# Reading an antibody interface on KaiB

The starting design is an antibody Fv that sits with both chains against KaiB, a circadian clock protein from Sedimentisphaera. Its heavy chain reaches across a helix and the neighboring strands, while its light chain meets the far end of that helix and nearby loops.

Target: MSGDNTLMVLRLYVAGKNVNSTLAIENLEKLCRRCNSFEYDLKIVDVLKNPETALEKGIFVTPALEILEPAPGGMVYGTLSDSAVLKPFFPNL

Starting design: VH: EVQLVESGGGLVQPGGSLRLSCAASGFTFEDYTMSWVRQAPGKGLEWVSVINQIDIAYYADSVKGRFTISRHNSKNTLYLQMNSLRAEDTAVYYCARPERGRLVWGQGTTVTVSS VL: DIVMTQSPSFLSASVGDRVTITCRASQGIGSKLAWYQQKPGKAPKLLIYAASKLESGVPSRFSGSGSGTEFTLTISSLQPEDFATYYCQQYDSMTKWTFGQGTKLEIK

Predicted structure:
Amino acid sequence: MSGDNTLMVLRLYVAGKNVNSTLAIENLEKLCRRCNSFEYDLKIVDVLKNPETALEKGIFVTPALEILEPAPGGMVYGTLSDSAVLKPFFPNL
Amino acid sequence: EVQLVESGGGLVQPGGSLRLSCAASGFTFEDYTMSWVRQAPGKGLEWVSVINQIDIAYYADSVKGRFTISRHNSKNTLYLQMNSLRAEDTAVYYCARPERGRLVWGQGTTVTVSS
Amino acid sequence: DIVMTQSPSFLSASVGDRVTITCRASQGIGSKLAWYQQKPGKAPKLLIYAASKLESGVPSRFSGSGSGTEFTLTISSLQPEDFATYYCQQYDSMTKWTFGQGTKLEIK
Repeated sequence: MSGDNTLMVLRLYVAGKNVNSTLAIENLEKLCRRCNSFEYDLKIVDVLKNPETALEKGIFVTPALEILEPAPGGMVYGTLSDSAVLKPFFPNL
Repeated sequence: EVQLVESGGGLVQPGGSLRLSCAASGFTFEDYTMSWVRQAPGKGLEWVSVINQIDIAYYADSVKGRFTISRHNSKNTLYLQMNSLRAEDTAVYYCARPERGRLVWGQGTTVTVSS
Repeated sequence: DIVMTQSPSFLSASVGDRVTITCRASQGIGSKLAWYQQKPGKAPKLLIYAASKLESGVPSRFSGSGSGTEFTLTISSLQPEDFATYYCQQYDSMTKWTFGQGTKLEIK
């Protein structure tokens, strides 16, 4: 039943405004709308302005999507265009 | 305490320009998407524009090409540049900060477009 | 764009009445719907988020229900201070929010 209120906490790491960061944001919007059984807490993080955070998280490739909640979470790299790599985290794909 | 304080409203002739400002405090401004919402006299709420944390902006069709949203993160300030103003742009303009679908609103600034 | 349609546009009721306002979305939005109350000359005030969760400080006579495309706001026992206009808002889109056209509630 749609309306399940499980919270998904996401961080999208990008290196400034460019074609890849724009595409990743667009794909993430589509993903969250298609998988509407979650409530989303999403923040976009610019690693150029937050280099210490990128190093701590081991982010050497952007875009990168971090799933912080629900457990166990994970990291998905790239523009989020391949639904197969996303399916373990988003059950209605 | 989160505060959003709009300014820059006023009376302007059709075809004129106006720049609205929103001073934000009580939160880490650069971490949030920011938005403008307007309400014409006696009418409902209308979303105008939104800008994300990396300056990607989106606009309602009614203002596209005439309005420009921008932000200055080090000044904790959101802007709306309004060009080619029309009578139908007359409204109270609210600055809004979304957080998980909840909008925190300013008190609004009034723009009147009249001859 | 996701179109939000409220019903009715205008409602007149007496103190103590049960009032229901309906909001329909043009496509499924899950539970990503908020309800706002706006009194004349004031900014909108959040009542309900996530379709059914009551915002802190909002009286328990307000409740919300629904998911997908159909949602309701209910006031179980109308009070004089509930005179206002009520708006639904979808936040399923992260970049383009839309509001219902509003329901003006008058107290007889």

All structures and binding effects here come from computer modelling, not from measurement. Numbering runs sequentially along each chain, not by an antibody convention.

In CDR-H2, heavy I54 packs against target V14, I25, I44 and D46, flanked by heavy N52, Q53, D55 and I56. Heavy R100 and light K53 both form salt bridges with target E39. In CDR-L3, light D92 pairs with target R33, and light M94 lies against target E29, C32 and L42.

## CDR-H2 and the rim of the interface

The first candidate is heavy Y32Q + light G30E + light S93Y. Heavy Y32 grazes target K43, light G30 grazes target N36, and light S93 hydrogen-bonds to target E29. Predicted affinity falls sharply, and the model finds no reliable pose. Larger side chains at the two light positions may crowd the interface, but the replacements cannot be judged separately.

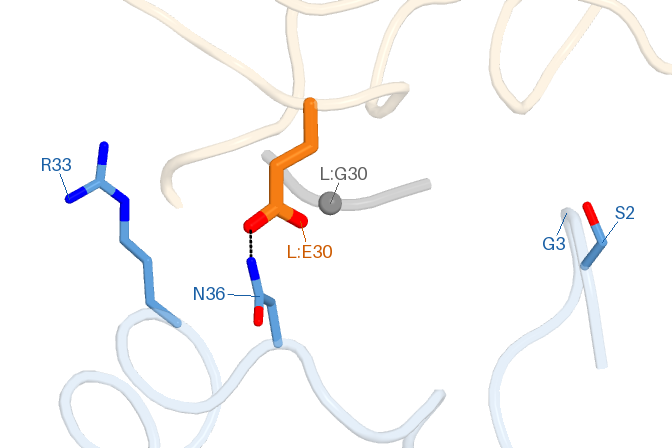
Light G30E near target S2, G3, R33 and N36, with the old side chain gray, the new one orange and target residues blue. Only one of the repeated predictions is pictured each time, with dashes for its possible hydrogen bonds; the text counts only contacts that most of the models share.

Next comes heavy D55S + I56V + R100E. The backbone of heavy D55 hydrogen-bonds to target K17, heavy I56 packs against target K17 and T22, and heavy R100 meets target E39 and D41. The combination is computed to be highly unfavorable, with no dependable pose. Placing a glutamate beside two target acids is a plausible cause.

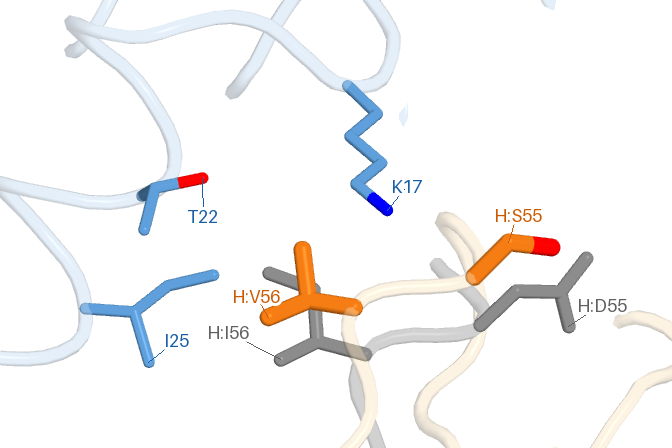
Heavy I56V and D55S with target K17, T22 and I25.

Heavy D31E + D55E + Y58Q changes the residue bonded to target K17, along with heavy D31 and Y58, which skim target K43 and I25 respectively. Predicted affinity holds level. Heavy E55 forms a salt bridge with target K49, and heavy E31 and Y32 pack against target K43. However, heavy Q58 makes no lasting contact, and links to target T22, Y40 and E29 are lost elsewhere. Gains and losses may cancel, and the start remains the running best.

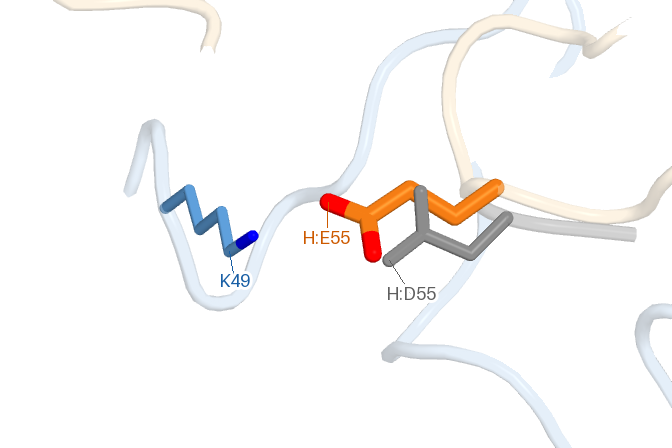
Heavy D55E with target K49.

Heavy D31F + heavy Y58R + light S93G alters the same two glancing contacts and the serine bonded to target E29. The set is computed to be roughly neutral and is not kept. Heavy F31 still only brushes target K43, and light G93 brushes target R33. Heavy R58 gains a salt bridge to target E29 while light M94 loses its backbone bond there, which looks like an exchange of partners.

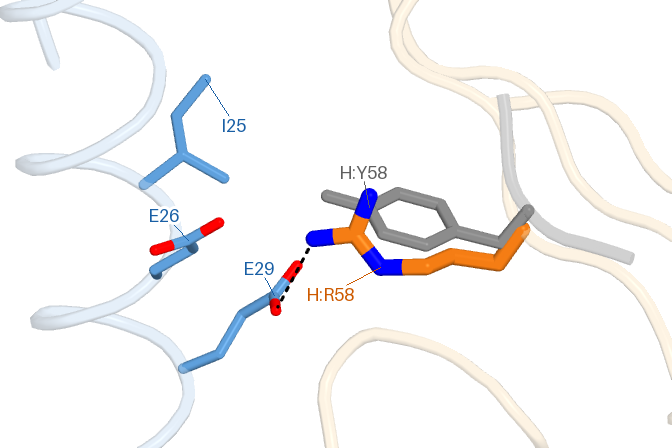
Heavy Y58R with target I25, E26 and E29.

In heavy I56T + light G30I + light A50I, the old isoleucine rests on target K17 and T22, the glycine is just within reach of target N36, and the alanine has no regular partner. This candidate is predicted to diminish binding greatly, leaving the pose uncertain. Lost nonpolar surface at heavy 56 or added bulk on the light chain could be responsible.

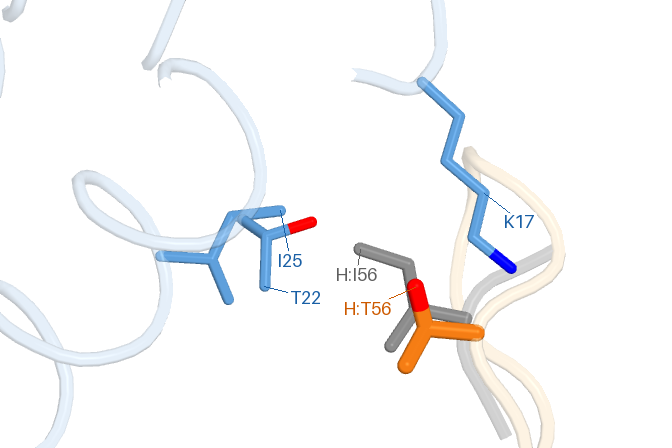
Heavy I56T with target K17, T22 and I25.

Heavy Y32L + D55V + I56L replaces the slight touch on target K43, the residue bonded to target K17, and the packing against target K17 and T22. Predicted affinity falls steeply, and no trustworthy pose emerges. Leucine is as hydrophobic as isoleucine but branches differently, so shape may matter at heavy 56, although either companion could explain the result.

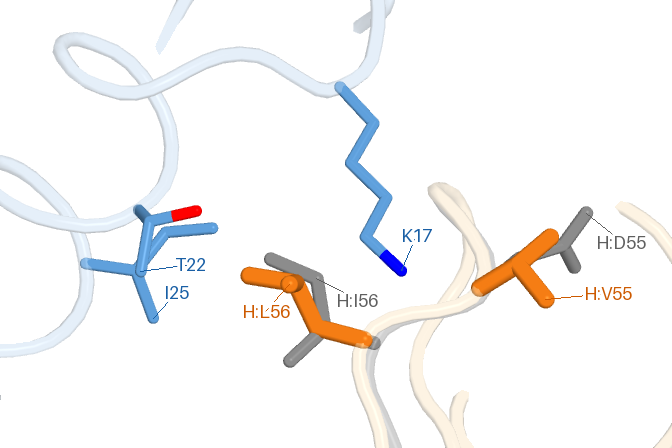
Heavy I56L and D55V with target K17, T22 and I25.

Heavy I56R + light G30R + light K53Y revisits the contacts with target K17, T22 and N36, and also replaces the lysine paired with target E39. It is computed to be strongly unfavorable, and the model cannot place the antibody with confidence. Tyrosine cannot keep the salt bridge, and arginine at heavy 56 might be repelled by target K17.

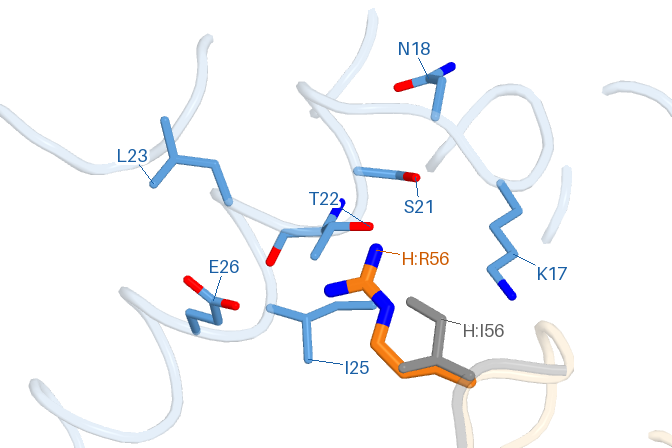
Heavy I56R, laid onto the earlier design's pose, with target K17, S21, T22 and I25.

## Heavy-chain contacts with the strands

Heavy I54T + light G30D + light S93P changes the isoleucine nestled among target V14, I25, I44 and D46, plus the light residues beside target N36 and E29. Predicted affinity falls a long way, with no settled pose. Threonine brings a hydroxyl into a largely nonpolar patch, and proline may distort CDR-L3. Every candidate that replaces light G30 has fared this way, suggesting a need for glycine's size or flexibility, though it is never changed alone.

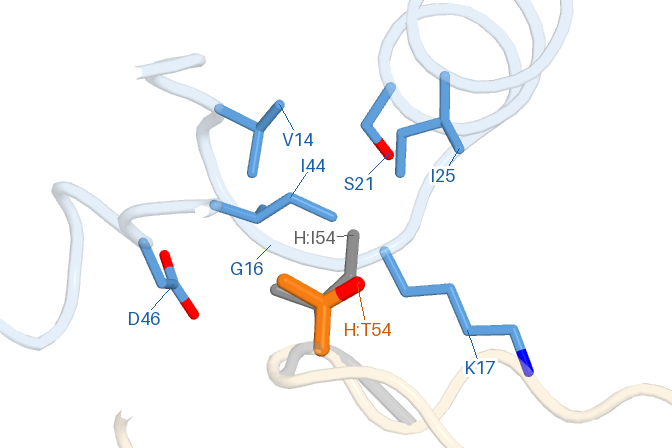
Heavy I54T, laid onto the earlier design's pose, with target V14, I25, I44 and D46.

With heavy D31L + Q53D + R100K, the old residues respectively graze target K43, pack against target I44, and meet target E39 and D41. The set is predicted to diminish binding severely and yields no credible pose. Lysine keeps the positive charge, so arginine's broad guanidinium group may matter, or aspartate may be too short at heavy 53.

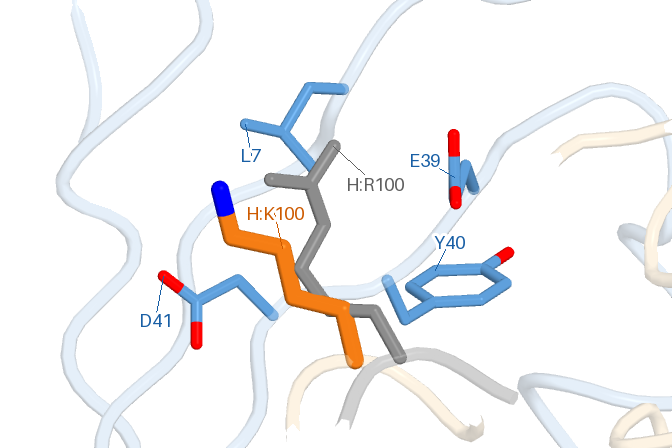
Heavy R100K with target L7, E39, Y40 and D41.

Heavy N52I + Y58G + R100P replaces packing on target I44, a faint contact with target I25, and again the arginine facing target E39 and D41. The computed effect is very unfavorable, and the pose is unresolved. Proline removes the charge and constrains CDR-H3, either of which could contribute. The start is still the running best.

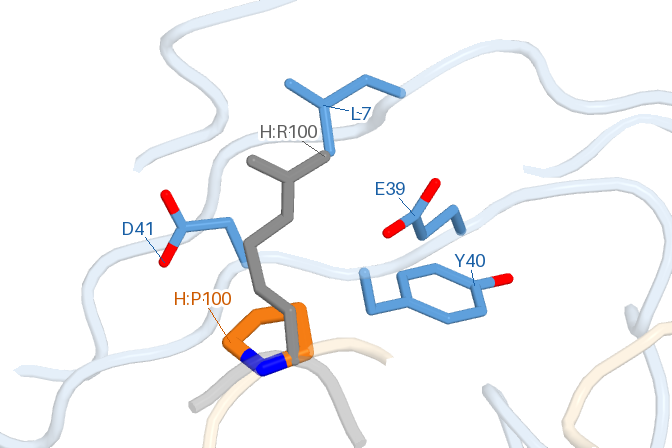
Heavy R100P, laid onto the earlier design's pose, with target L7, E39, Y40 and D41.

## Around the helix and the N36 loop

Light I29L is a single replacement of a residue that only brushes target N36. Predicted affinity is essentially unchanged. Leucine makes the same marginal contact, so this position probably contributes little directly, and isoleucine stays.

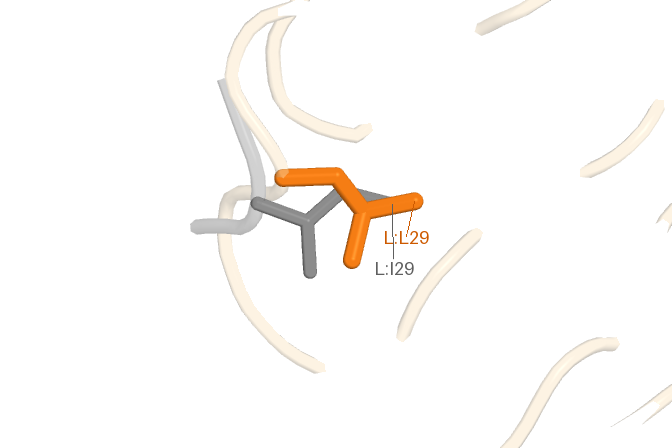
Light I29L, with no target residue close enough to be drawn.

Light T95K changes a threonine just touching target E29. It is computed to be about neutral and is not carried forward. The lysine packs against target E29 without forming a salt bridge, while light S31 loses its hold on target G3. Opposite charges placed close together do not guarantee a gain.

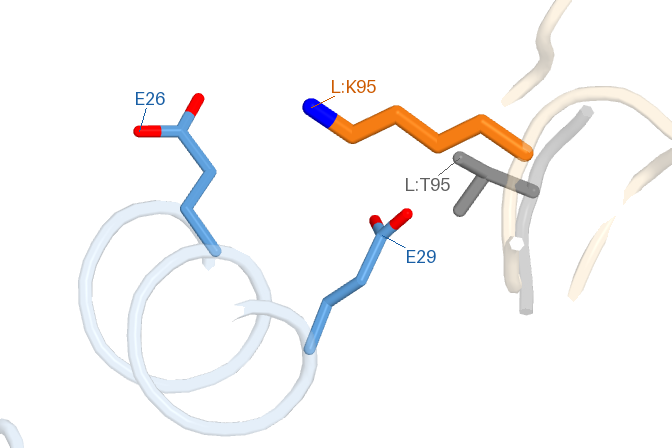
Light T95K with target E26 and E29.

Heavy N52Q + heavy D55W + light G28Y enlarges residues that touch target I44, bond to target K17 and skim target N36, respectively. Predicted affinity falls heavily, with no convincing pose. Two new aromatic rings may be hard to accommodate, but there are no contacts to check this against.

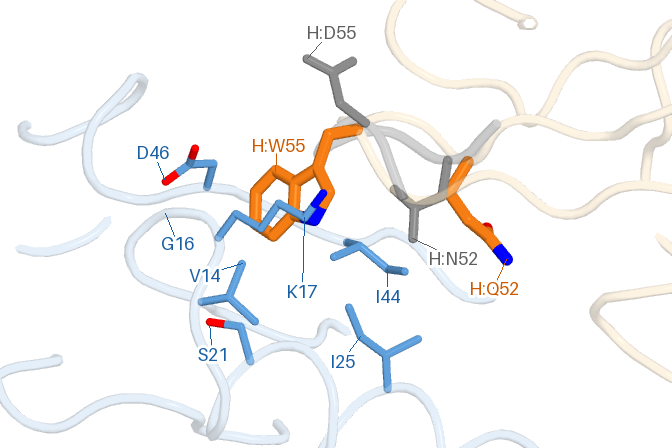
Heavy D55W and N52Q with target V14, K17, I25, I44 and D46.

Light D92N replaces the aspartate that forms a salt bridge with target R33. It is predicted to boost binding greatly and becomes the running best. Asparagine packs against target R33 and hydrogen-bonds to its backbone. An amide can donate a hydrogen bond to a backbone carbonyl, which a charged aspartate cannot, and it costs less to bury. That may outweigh the lost salt bridge.

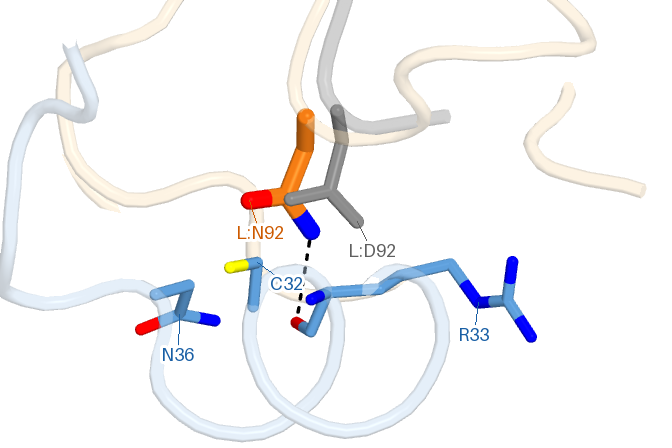
Light D92N with target C32, R33 and N36.

## CDR-L3 and CDR-H2 on either side of the helix

On that background comes heavy Q53E + light T95I + light W97V. The glutamine packs against target I44, the threonine grazes target E29, and the tryptophan has no consistent target contact. Predicted affinity rises, and all three replacements enter the running best.

Heavy E53 keeps its packing and adds a hydrogen bond to the backbone of target I44, perhaps using reach that aspartate lacks. Light I95 packs against target E29, while light V97 makes no steady contact. Light K32 leaves target Y40 and trades a bond to the backbone of target N36 for packing there. No one replacement can be given the credit.

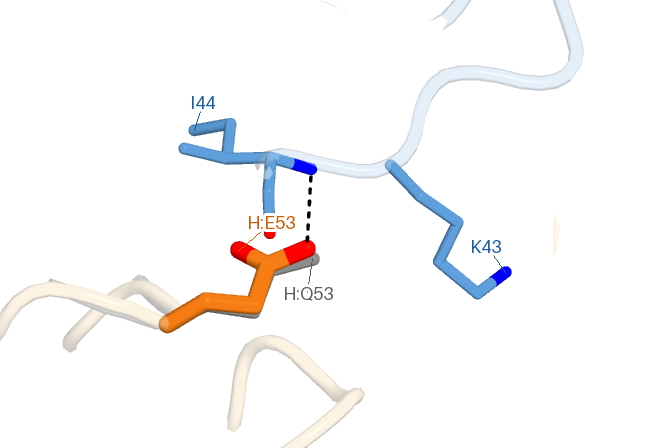
Heavy Q53E with target K43 and I44.

Light Y91P changes a tyrosine that makes only a glancing contact with target E39. It is predicted to diminish binding substantially and is set aside. Proline has no stable partner, and its neighbors shift. Light N92 loses its bond to the backbone of target R33, light M94 moves from target C32 to L28, and light K32 picks up target C32 and Y40. The tyrosine probably supports the loop's shape, or proline disrupts it.

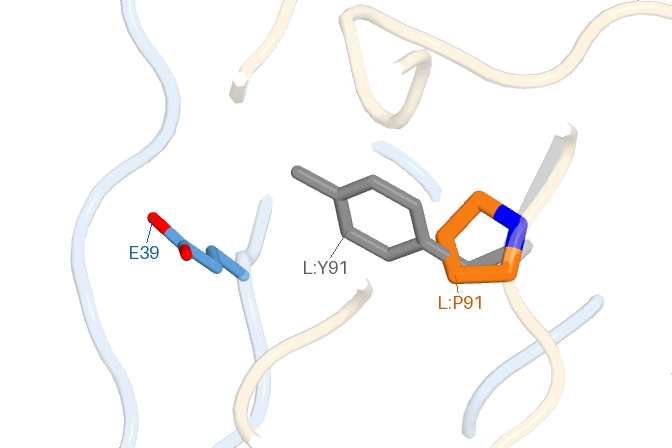
Light Y91P with target E39.

Heavy N52Y + heavy I54V + light G28D acts on both chains. Heavy N52 packs against target I44, heavy I54 against target V14, I25, I44 and D46, and the backbone of light G28 now bonds to target N36. The combination is computed to be favorable and becomes the running best.

Heavy Y52 spans target I25 and I44, while heavy V54 lies against target V14, G16 and K17. The smaller valine may make room for the ring while staying nonpolar, unlike threonine. Heavy I56 extends to target S21 and I25, and heavy Y58 bonds to target E26. Light D28 keeps the backbone bond to target N36 and adds a side-chain bond. Heavy D55 loses its bond to target K17, and light K32 leaves target N36. The individual contributions remain unseparated.

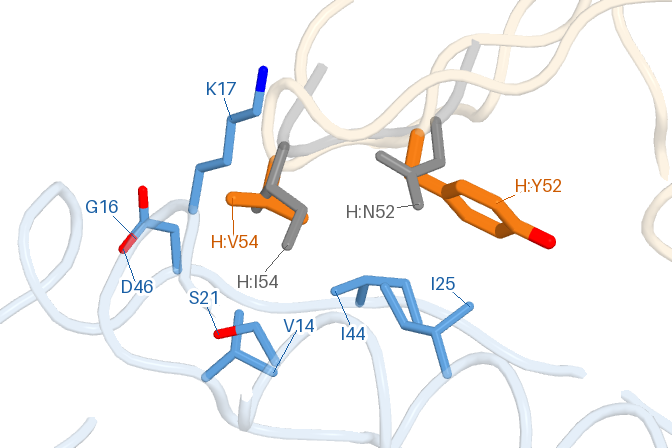
Heavy I54V and N52Y with target V14, G16, K17, I25 and I44.

## The assembled interface

The best design overall carries heavy N52Y + Q53E + I54V and light G28D + D92N + T95I + W97V. Its predicted affinity is far above that of the start, and its modelled interface is confident.

Final design: VH: EVQLVESGGGLVQPGGSLRLSCAASGFTFEDYTMSWVRQAPGKGLEWVSVIYEVDIAYYADSVKGRFTISRHNSKNTLYLQMNSLRAEDTAVYYCARPERGRLVWGQGTTVTVSS VL: DIVMTQSPSFLSASVGDRVTITCRASQDIGSKLAWYQQKPGKAPKLLIYAASKLESGVPSRFSGSGSGTEFTLTISSLQPEDFATYYCQQYNSMIKVTFGQGTKLEIK

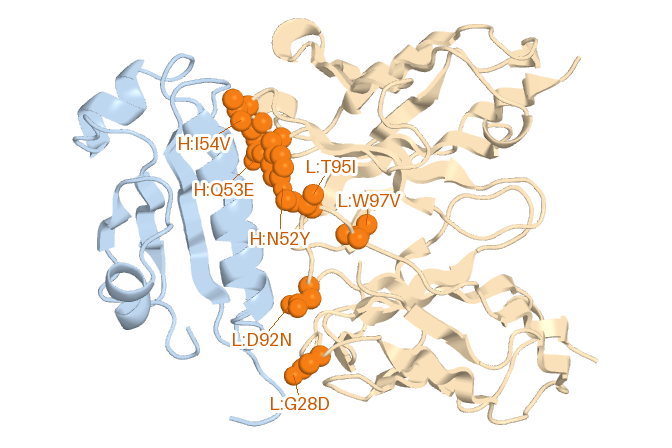
The final complex, with the target pale blue, the binder pale orange and side chains that differ from the start as orange spheres.

## What KaiB asks of a binder

The predictions favor nonpolar packing across target V14, I25 and I44 and the adjoining K17 and T22. Tyrosine at heavy 52, valine at heavy 54 and isoleucine at heavy 56 supply it together. At the edges, glutamate at heavy 53 bonds to the backbone of target I44, and tyrosine at heavy 58 bonds to target E26.

On the light chain, the clearest preference is a neutral amide at 92, bonded to the backbone of target R33. The favored design also has aspartate at light 28 for target N36, methionine at light 94 against target C32, and isoleucine at light 95 against target E29.

The predictions argue against proline at light 91. More tentatively, since these were only changed in combinations, they favor keeping light G30, heavy I56 and heavy R100, which ends up packed against target D41 without its original salt bridge. Adding charge pairs for their own sake brings no evident reward, and the computed gains come with fitted packing and hydrogen bonds to the target's backbone.